The target is a putative transcriptional regulator from Chitinophaga.

Target sequence: MVSLSPGILLIADPFLKDQNFARTVVLLCEHQEDKGSFGFVINKVFDQHLNDLVPEVLINDIKIYYGGPVQIDTIHFIHQQPELIRGGFEISQGVYWGGEFDQVVSLINSGRLDLNKIKFFIGYSGWSGGQLENELNDKSWILSESNVPLVFEEKEQNIWPQALKNLGSNFAIMANFPIDPLLN

Starting nanobody, numbered sequentially along the chain: QVQLQESGGGLVQAGGSLRLSCAASGHLFFIHTMGWFRQAPGKEREFVGAINWKGGSTSYADSVKDRFTISRDNAKNTVYLEMNNLKPEDTAVYYCAAERRIDIIGGSSVTKDYWGQGTQVTVSS

Backbone model:
């Protein structure tokens, strides 16, 4: 029994057709039933790297992800290294949203940041109060408990099917469904 | 990554009108503002006017206010400069410029300016 709370995953139903969310997994970062929620799509890669957007970063192959359609001109990050990056807000289980970005740049450029423990996003996904609950009632999302290795360590093309497989055999079958433009 | 190409320059008599175009291509996702600058021989490049890409608000240098109009066509990624009542002192190379801006949570915004190659406008009297 999984309930809406920070750190859980929203797994898009295989038949969800919204172009922003089809076959996505969202890490929920905040949830308040009356005020709304926000999170990041974790498995849609942006076509530029962090250095392309932030030239002060000297490592040129750090991926950025499309976090969602809100504030698409803004970079966010999540990480697991609060001992190195001050200021963030803990989402759950040692995962933090944000922090002092000049520290992040310095740590990347000096080779002191574990790049497998940080993930960058352009924009975020947002829900007004009650909206996410309605989408659950409409079966748009399958809820999963927190899975930190899936968020940081899994290849983006595998994140959605692996998230389904982790829920059991019925969901593992759904992970193999082809995309079918005629299903609606 | 962003390329700007001006067109529409040329020779025009004082009192006349001319329309410049600036077509943008490349990675336009983060373009915040586009606009026009000009540089007359022996002078520094000076601001002419700009348009906010998303909100559409405009601003102009005092010397061209009420004579020049900036507009945009987002479907074509193009900005226009409509120049009316041209004067010999408007003679210059006109440059299109774009400002890319990216906000960063926990940090300062990153900006970068892109420039076209310029188009000559010559106003004879």
């Amino acid at each position: 029994m999984v309930s809406l709370s920070p750190g859980i995953l929203l797994i898009a139903d295989p038949f969800l057709k919204d172009q922003n969310f089809a076959r996505t997994v969202v890490l929920l970062c905040e949830h308040q039933e009356d005020k709304g929620s926000f999170g990041f799509v974790i498995n849609k890669v942006f076509d530029q790297h962090l250095n392309d957007l932030v030239p002060e970063v000297l490592i040129n192959d750090i991926k950025i992800y499309y976090g969602g359609p809100v504030q698409i001109d803004t970079i966010h990050f999540i990480h697991q290294q609060p001992e190195l990056i001050r200021g963030g807000f803990e989402i759950s289980q040692g995962v933090y949203w944000g922090g002092e970005f000049d520290q992040v740049v310095s740590l990347i450029n000096s080779g002191r940041l574990d790049l497998n423990k940080i993930k960058f996003f352009i924009g975020y996904s947002g829900w007004s109060g009650g909206q996410l609950e309605n989408e659950l009632n409409d079966k748009s999302w399958i809820l999963s408990e927190s899975n930190v290795p899936l968020v940081f360590e899994e290849k983006e093309q595998n994140i959605w099917p692996q998230a389904l497989k982790n829920l059991g055999s019925n969901f593992a079958i759904m992970a193999n469904f082809p995309i079918d433009p005629l299903l609606n | 990554q962003v390329q700007l190409q001006e067109s529409g320059g040329g020779l025009v008599q004082a009192g006349g009108s001319l329309r410049l175009s600036c077509a943008a291509s490349g990675h336009l996702f983060f373009i915040h503002t586009m606009g026009w600058f000009r540089q007359a021989p022996g002078k520094e490049r000076e601001f002419v006017g700009a348009i906010n890409w998303k909100g559409g608000s405009t601003s102009y240098a005092d010397s061209v206010k009420d004579r020049f109009t900036i507009s945009r066509d987002n479907a074509k990624n193009t900005v226009y400069l409509e120049m009316n009542n041209l004067k010999p002192e408007d003679t210059a190379v006109y440059y299109c410029a774009a400002e890319r801006r990216i906000d960063i949570i926990g940090g300062s915004s990153v900006t970068k300016d892109y420039w076209g190659q310029g188009t000559q406008v010559t106003v004879s009297s």

All structures and binding outcomes here are computed, and none has been measured.

## Variant 1: I104D and I105Y

Is the nanobody with I104D and I105Y a stronger or weaker binder than the starting design?

Prediction: Much weaker. In the starting CDR3, I104 rests against target V54, I75 and F101, while I105 touches target T74 and H76 and forms a backbone hydrogen bond with I75. The variant cannot be placed reliably on the target. Putting a charge among hydrophobic residues is a plausible cause, though the two mutations are not separated. The starting design remains the running best.

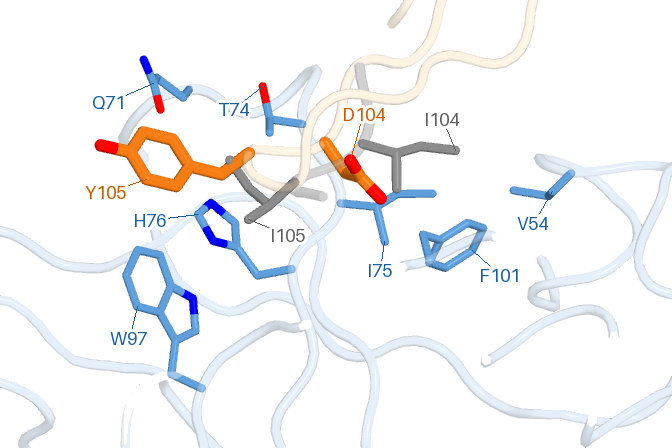
I104D and I105Y laid onto the earlier pose, with old side chains gray, new ones orange and target residues, including V54, I75, H76 and F101, blue. Dashes in these pictures mark polar contacts in a single prediction; the description keeps to bonds found in a majority of the models.

## Variant 2: H27K and K54P

Do H27K and K54P sacrifice binding strength?

Prediction: No, strength is preserved. In CDR1, H27 lies against target Q48, whereas lysine only grazes D47 and Q48. In CDR2, K54 brushes target D73, and proline makes no lasting contact. Neither original side chain seems essential, but with no gain, neither mutation is kept.

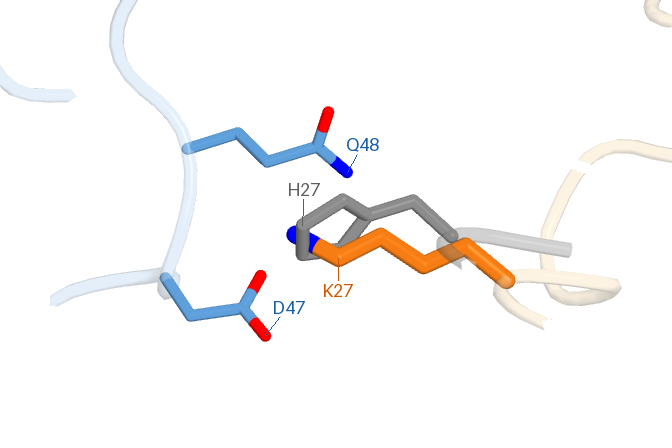
H27K beside target D47 and Q48.

## Variant 3: H27Y and I105H

Where does the variant with H27Y and I105H land relative to the running best?

Prediction: Above it. Binder Y27 keeps the contact with target Q48 and adds packing and a hydrogen bond to D47. Binder H105 retains the backbone bond to target I75 and lies against H76 and W97 instead of T74 and H76. Either the new bond or the aromatic packing could explain the gain, which comes despite binder I104 losing target V54. Both mutations carry forward.

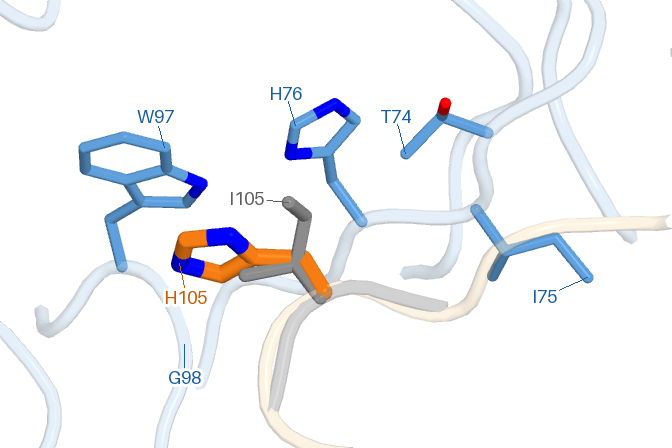
I105H among target T74, I75, H76 and W97.

## Variant 4: R100S

Does R100S leave the target bound more firmly than the running best does?

Prediction: No, far less firmly. R100 in CDR3 hydrogen-bonds to the backbone of target D52 and L53, while serine finds no stable partner. The pose shifts, and binder V110 loses target V54. Arginine's long reach and hydrogen-bond donors probably anchor this side of the loop, and it stays.

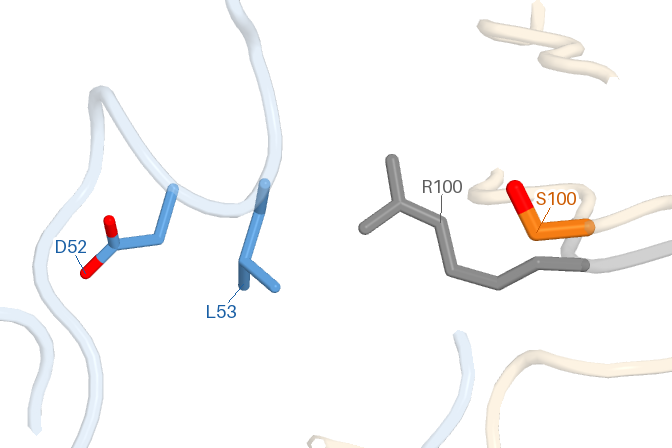
R100S near target D52 and L53.

## Variant 5: D103Y

Is D103Y harmful or helpful?

Prediction: Helpful, apparently. D103 in CDR3 forms backbone hydrogen bonds with target D73 and I75, but holds its negative charge close to that of D73. Tyrosine preserves those bonds and the contact with target T74, and also packs against D73. Binder I104 regains target V54. Relief of repulsion and added packing may both contribute, and D103Y joins the running best.

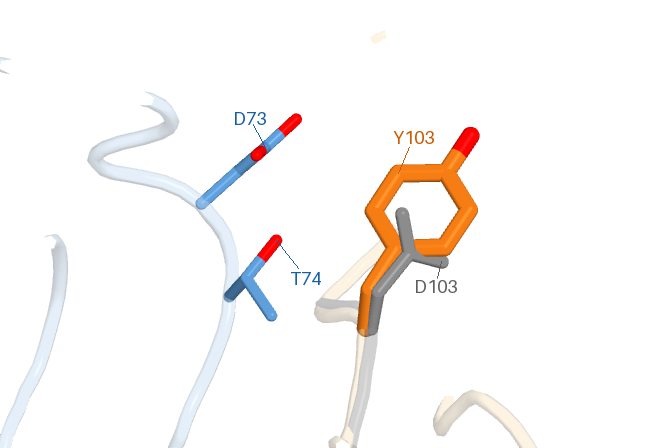
D103Y beside target D73 and T74.

## Variant 6: I102R

Is the I102R variant a stronger or weaker binder than the running best?

Prediction: Much weaker. I102 in CDR3 nestles against target L53 and I75. With arginine, no dependable binding arrangement emerges, so its contacts are unknown. A long, charged side chain probably fits poorly on this hydrophobic patch. Isoleucine is retained.

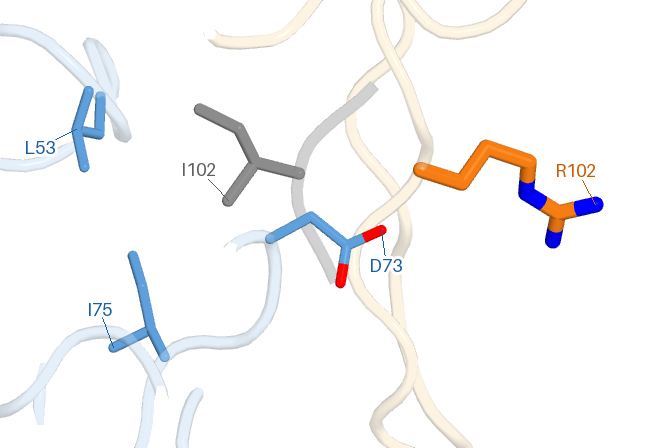
I102R laid onto the earlier pose, near target L53, D73 and I75.

## Variant 7: F29M and G55D

Do F29M and G55D sacrifice binding strength?

Prediction: No, strength improves. In CDR1, M29 touches target F46 and I72, just as phenylalanine does. Position 55 in CDR2 has no persistent contact before or after, and binder I104 loses its packing against target I75. These contacts do not explain the gain, and neither mutation can be credited alone. Both carry forward.

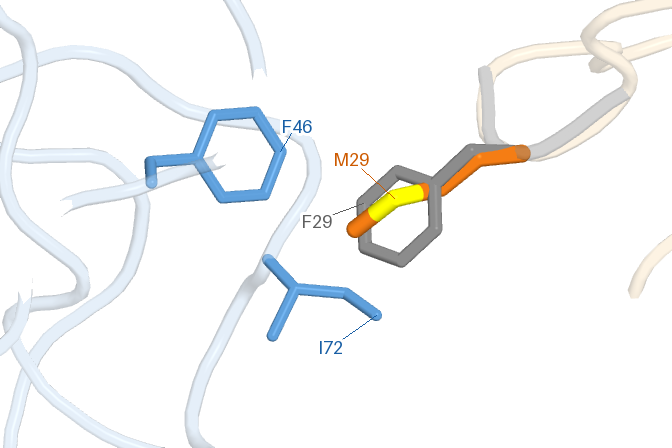
F29M beside target F46 and I72.

## Variant 8: V110H

Where does the V110H variant land relative to the running best?

Prediction: Below it. V110 in CDR3 meets target V54, whereas histidine lies against target E56. Binder I104 recovers its contact with target I75, but that appears not to make up for losing a compact hydrophobic pairing. Valine stays.

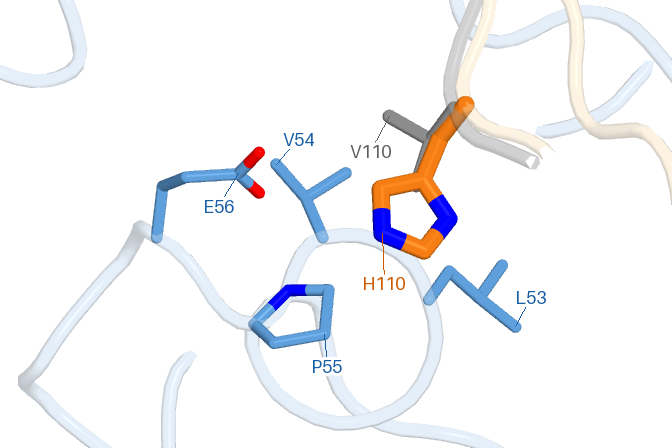
V110H near target V54, P55 and E56.

## Variant 9: F30T and G106Y

Do F30T and G106Y leave the target bound more firmly than the running best does?

Prediction: No, far less firmly. F30 in CDR1 spans target F46, L53, D73 and I122, of which threonine reaches only D73. Nearby, binder Y27 loses target D47, and binder M29 loses target F46. In CDR3, Y106 lies on target G98 and G99, giving up glycine's backbone bond to F101. Loss of the phenylalanine's hydrophobic packing is a likely cause, although the tyrosine may share the blame. Neither mutation is kept.

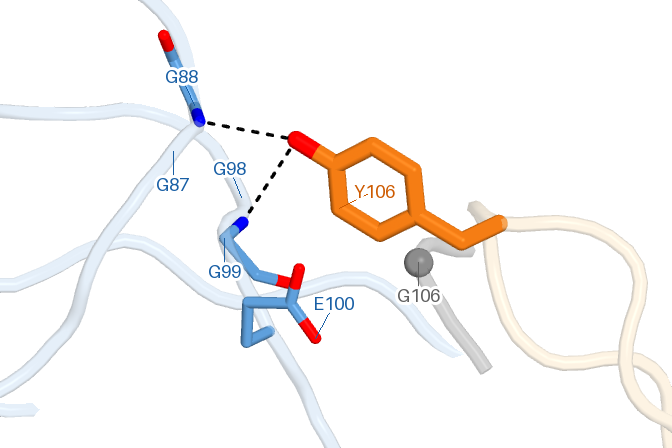
G106Y near target G98, G99 and E100.

## Variant 10: H105L

Is H105L harmful or helpful?

Prediction: Harmful, apparently. Like histidine, leucine makes the backbone bond to target I75 and touches H76 and W97, and binder I104 even regains target I75. The contacts alone do not account for the decline. Perhaps a flat, polar ring suits these aromatic neighbours better than a branched aliphatic group does. The binder keeps H105.

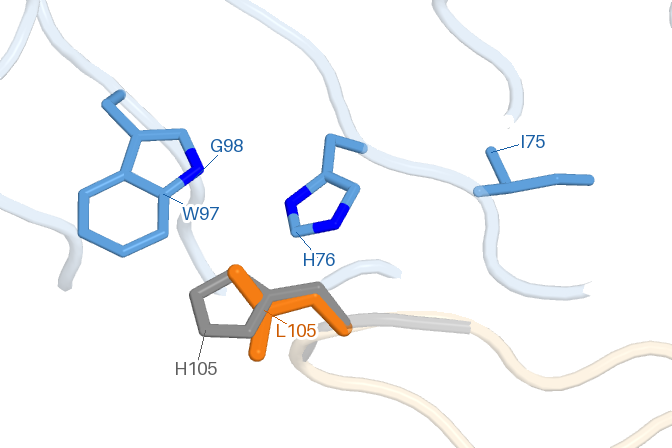
H105L beside target I75, H76 and W97.

## Variant 11: R100Y and G107H

Is the variant with R100Y and G107H a stronger or weaker binder than the running best?

Prediction: Weaker. Binder Y100 touches target L53 and bonds to its backbone, but lacks arginine's bond to D52. Binder H107 presses against target F101, which glycine only skims, and hydrogen-bonds to target D102. Meanwhile, binder G106 loses its bond to F101, and binder Y27 and I104 lose packing against target D47 and V54, respectively. The new contacts seem not to repay these losses, and both mutations are dropped.

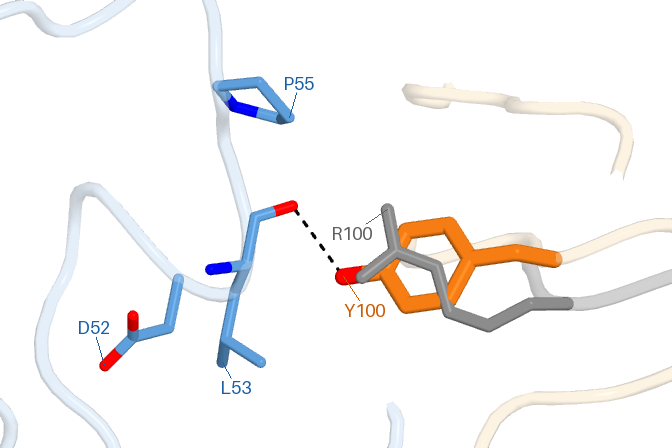
R100Y near target D52, L53 and P55.

## Variant 12: Y27W and Y103I

Do Y27W and Y103I sacrifice binding strength?

Prediction: Yes, a great deal of it. Binder W27 lies against target F46 and D47, without tyrosine's hydrogen bond to D47 or its contact with Q48. Binder I103 keeps the backbone bonds and still touches target T74, but no longer packs against D73. Either loss could matter, and their effects cannot be told apart here. Both tyrosines remain.

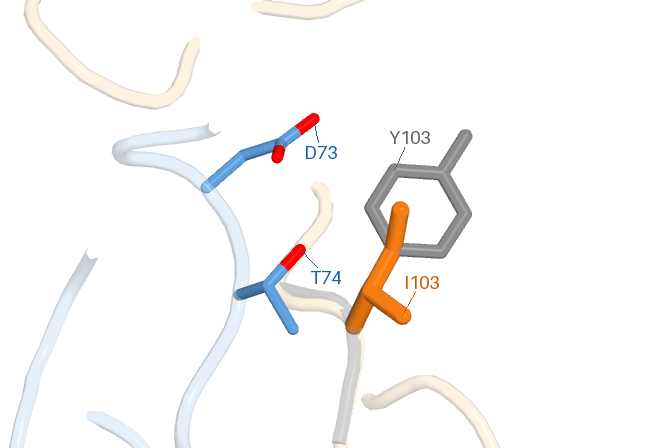
Y103I beside target D73 and T74.

## Variant 13: Y27V and F30L

Where does the variant with Y27V and F30L land relative to the running best?

Prediction: Below it. Binder V27 loses target D47 and scarcely reaches Q48. Binder L30 keeps target D73 but loses F46, L53 and I122, as threonine does at this position. That suggests hydrophobicity alone cannot replace the ring's reach, although neither mutation is isolated. The running best is unchanged.

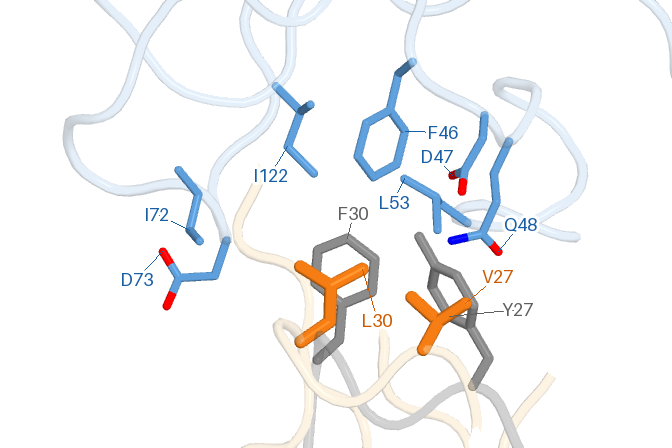
Y27V and F30L among target F46, D47, Q48, L53, D73 and I122.

## Variant 14: Y103P

Does Y103P leave the target bound more firmly than the running best does?

Prediction: No, far less firmly. Proline still touches target D73 and T74 and bonds to I75, but the backbone bond to D73 disappears, consistent with proline having no amide hydrogen to donate. Binder I104 also loses target V54, and binder G106 loses its bond to target F101. The disrupted backbone pairing probably unsettles the rest of this CDR3 stretch. Tyrosine stays.

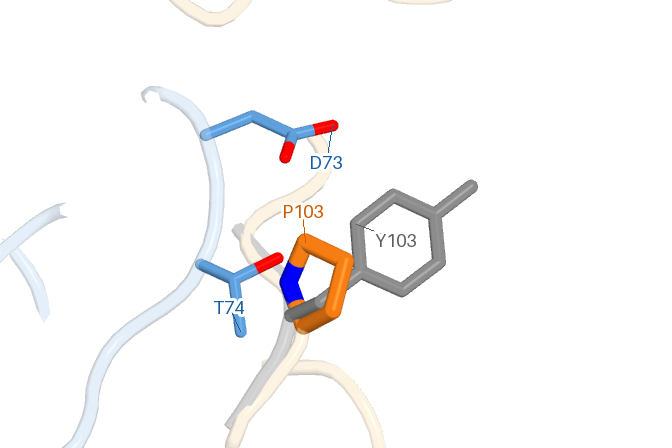
Y103P beside target D73 and T74.

## Variant 15: I102L and G106S

Is the combination of I102L and G106S harmful or helpful?

Prediction: Harmful, apparently. Binder L102 keeps target L53 but trades I75 for D73. Binder S106 has no consistent contact, so the backbone bond to target F101 is gone. Elsewhere, binder R100 gains packing against target L53, and binder I104 switches from target V54 to I75. Leucine's different branching may fit the hydrophobic patch less well, though serine could also contribute. Neither is adopted.

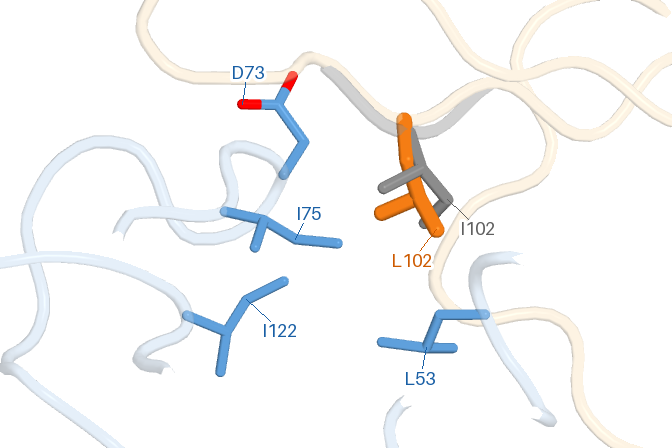
I102L among target L53, D73, I75 and I122.

## Variant 16: G106Q

Is the G106Q variant a stronger or weaker binder than the running best?

Prediction: Neither, about on par with it. Glutamine gives up the backbone bond to target F101, but rests on target G99 and hydrogen-bonds to its backbone. Binder I104 loses target V54. The new contacts may offset the lost ones, so glycine appears replaceable here, but the mutation brings no gain and is not kept.

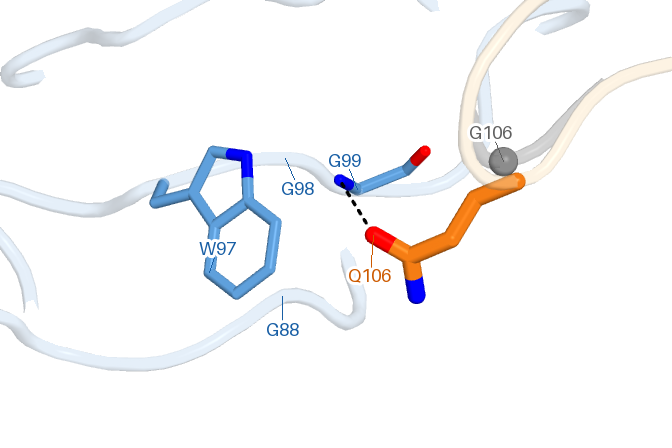
G106Q near target W97, G98 and G99.

## The final design

The overall best is variant 7, which carries H27Y, F29M, G55D, D103Y and I105H. It is predicted to bind far better than the starting nanobody, and its interface is modelled with confidence.

Final sequence: QVQLQESGGGLVQAGGSLRLSCAASGYLMFIHTMGWFRQAPGKEREFVGAINWKDGSTSYADSVKDRFTISRDNAKNTVYLEMNNLKPEDTAVYYCAAERRIYIHGGSSVTKDYWGQGTQVTVSS

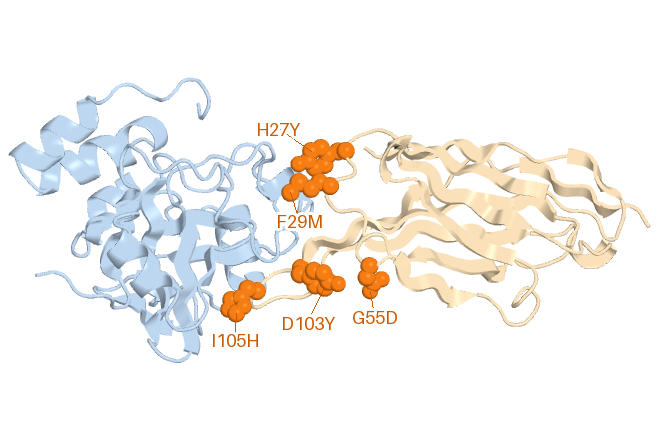
The final complex, with the target pale blue, the binder pale orange and the side chains that differ from the start as orange spheres.

## What this target wants

The predictions favor a CDR3 whose backbone pairs with target D73 and I75 through binder positions 103 and 105. Tyrosine does best at 103, where aspartate brings like charges together and proline breaks part of the pairing. At 105, histidine outperforms leucine beside target H76 and W97.

Around this pairing, they favor hydrophobic binder residues I102, I104 and V110 over the patch formed by target L53, V54, I75 and F101, with binder R100 reaching the backbone of target D52 and L53. In CDR1, the preferred set is Y27 bonding to target D47, M29 against target F46 and I72, and the broad ring of F30 across target F46, L53 and I122. The evidence for CDR1 and I104 comes only from paired mutations, and any role for binder D55 is unresolved.

The predictions argue against charge at binder positions 102 and 104, proline at 103, serine at 100, histidine at 110 and smaller side chains at 30. Position 106 tolerates glutamine, but new contacts at this end of the loop bring no predicted gain in variants that also give up existing ones.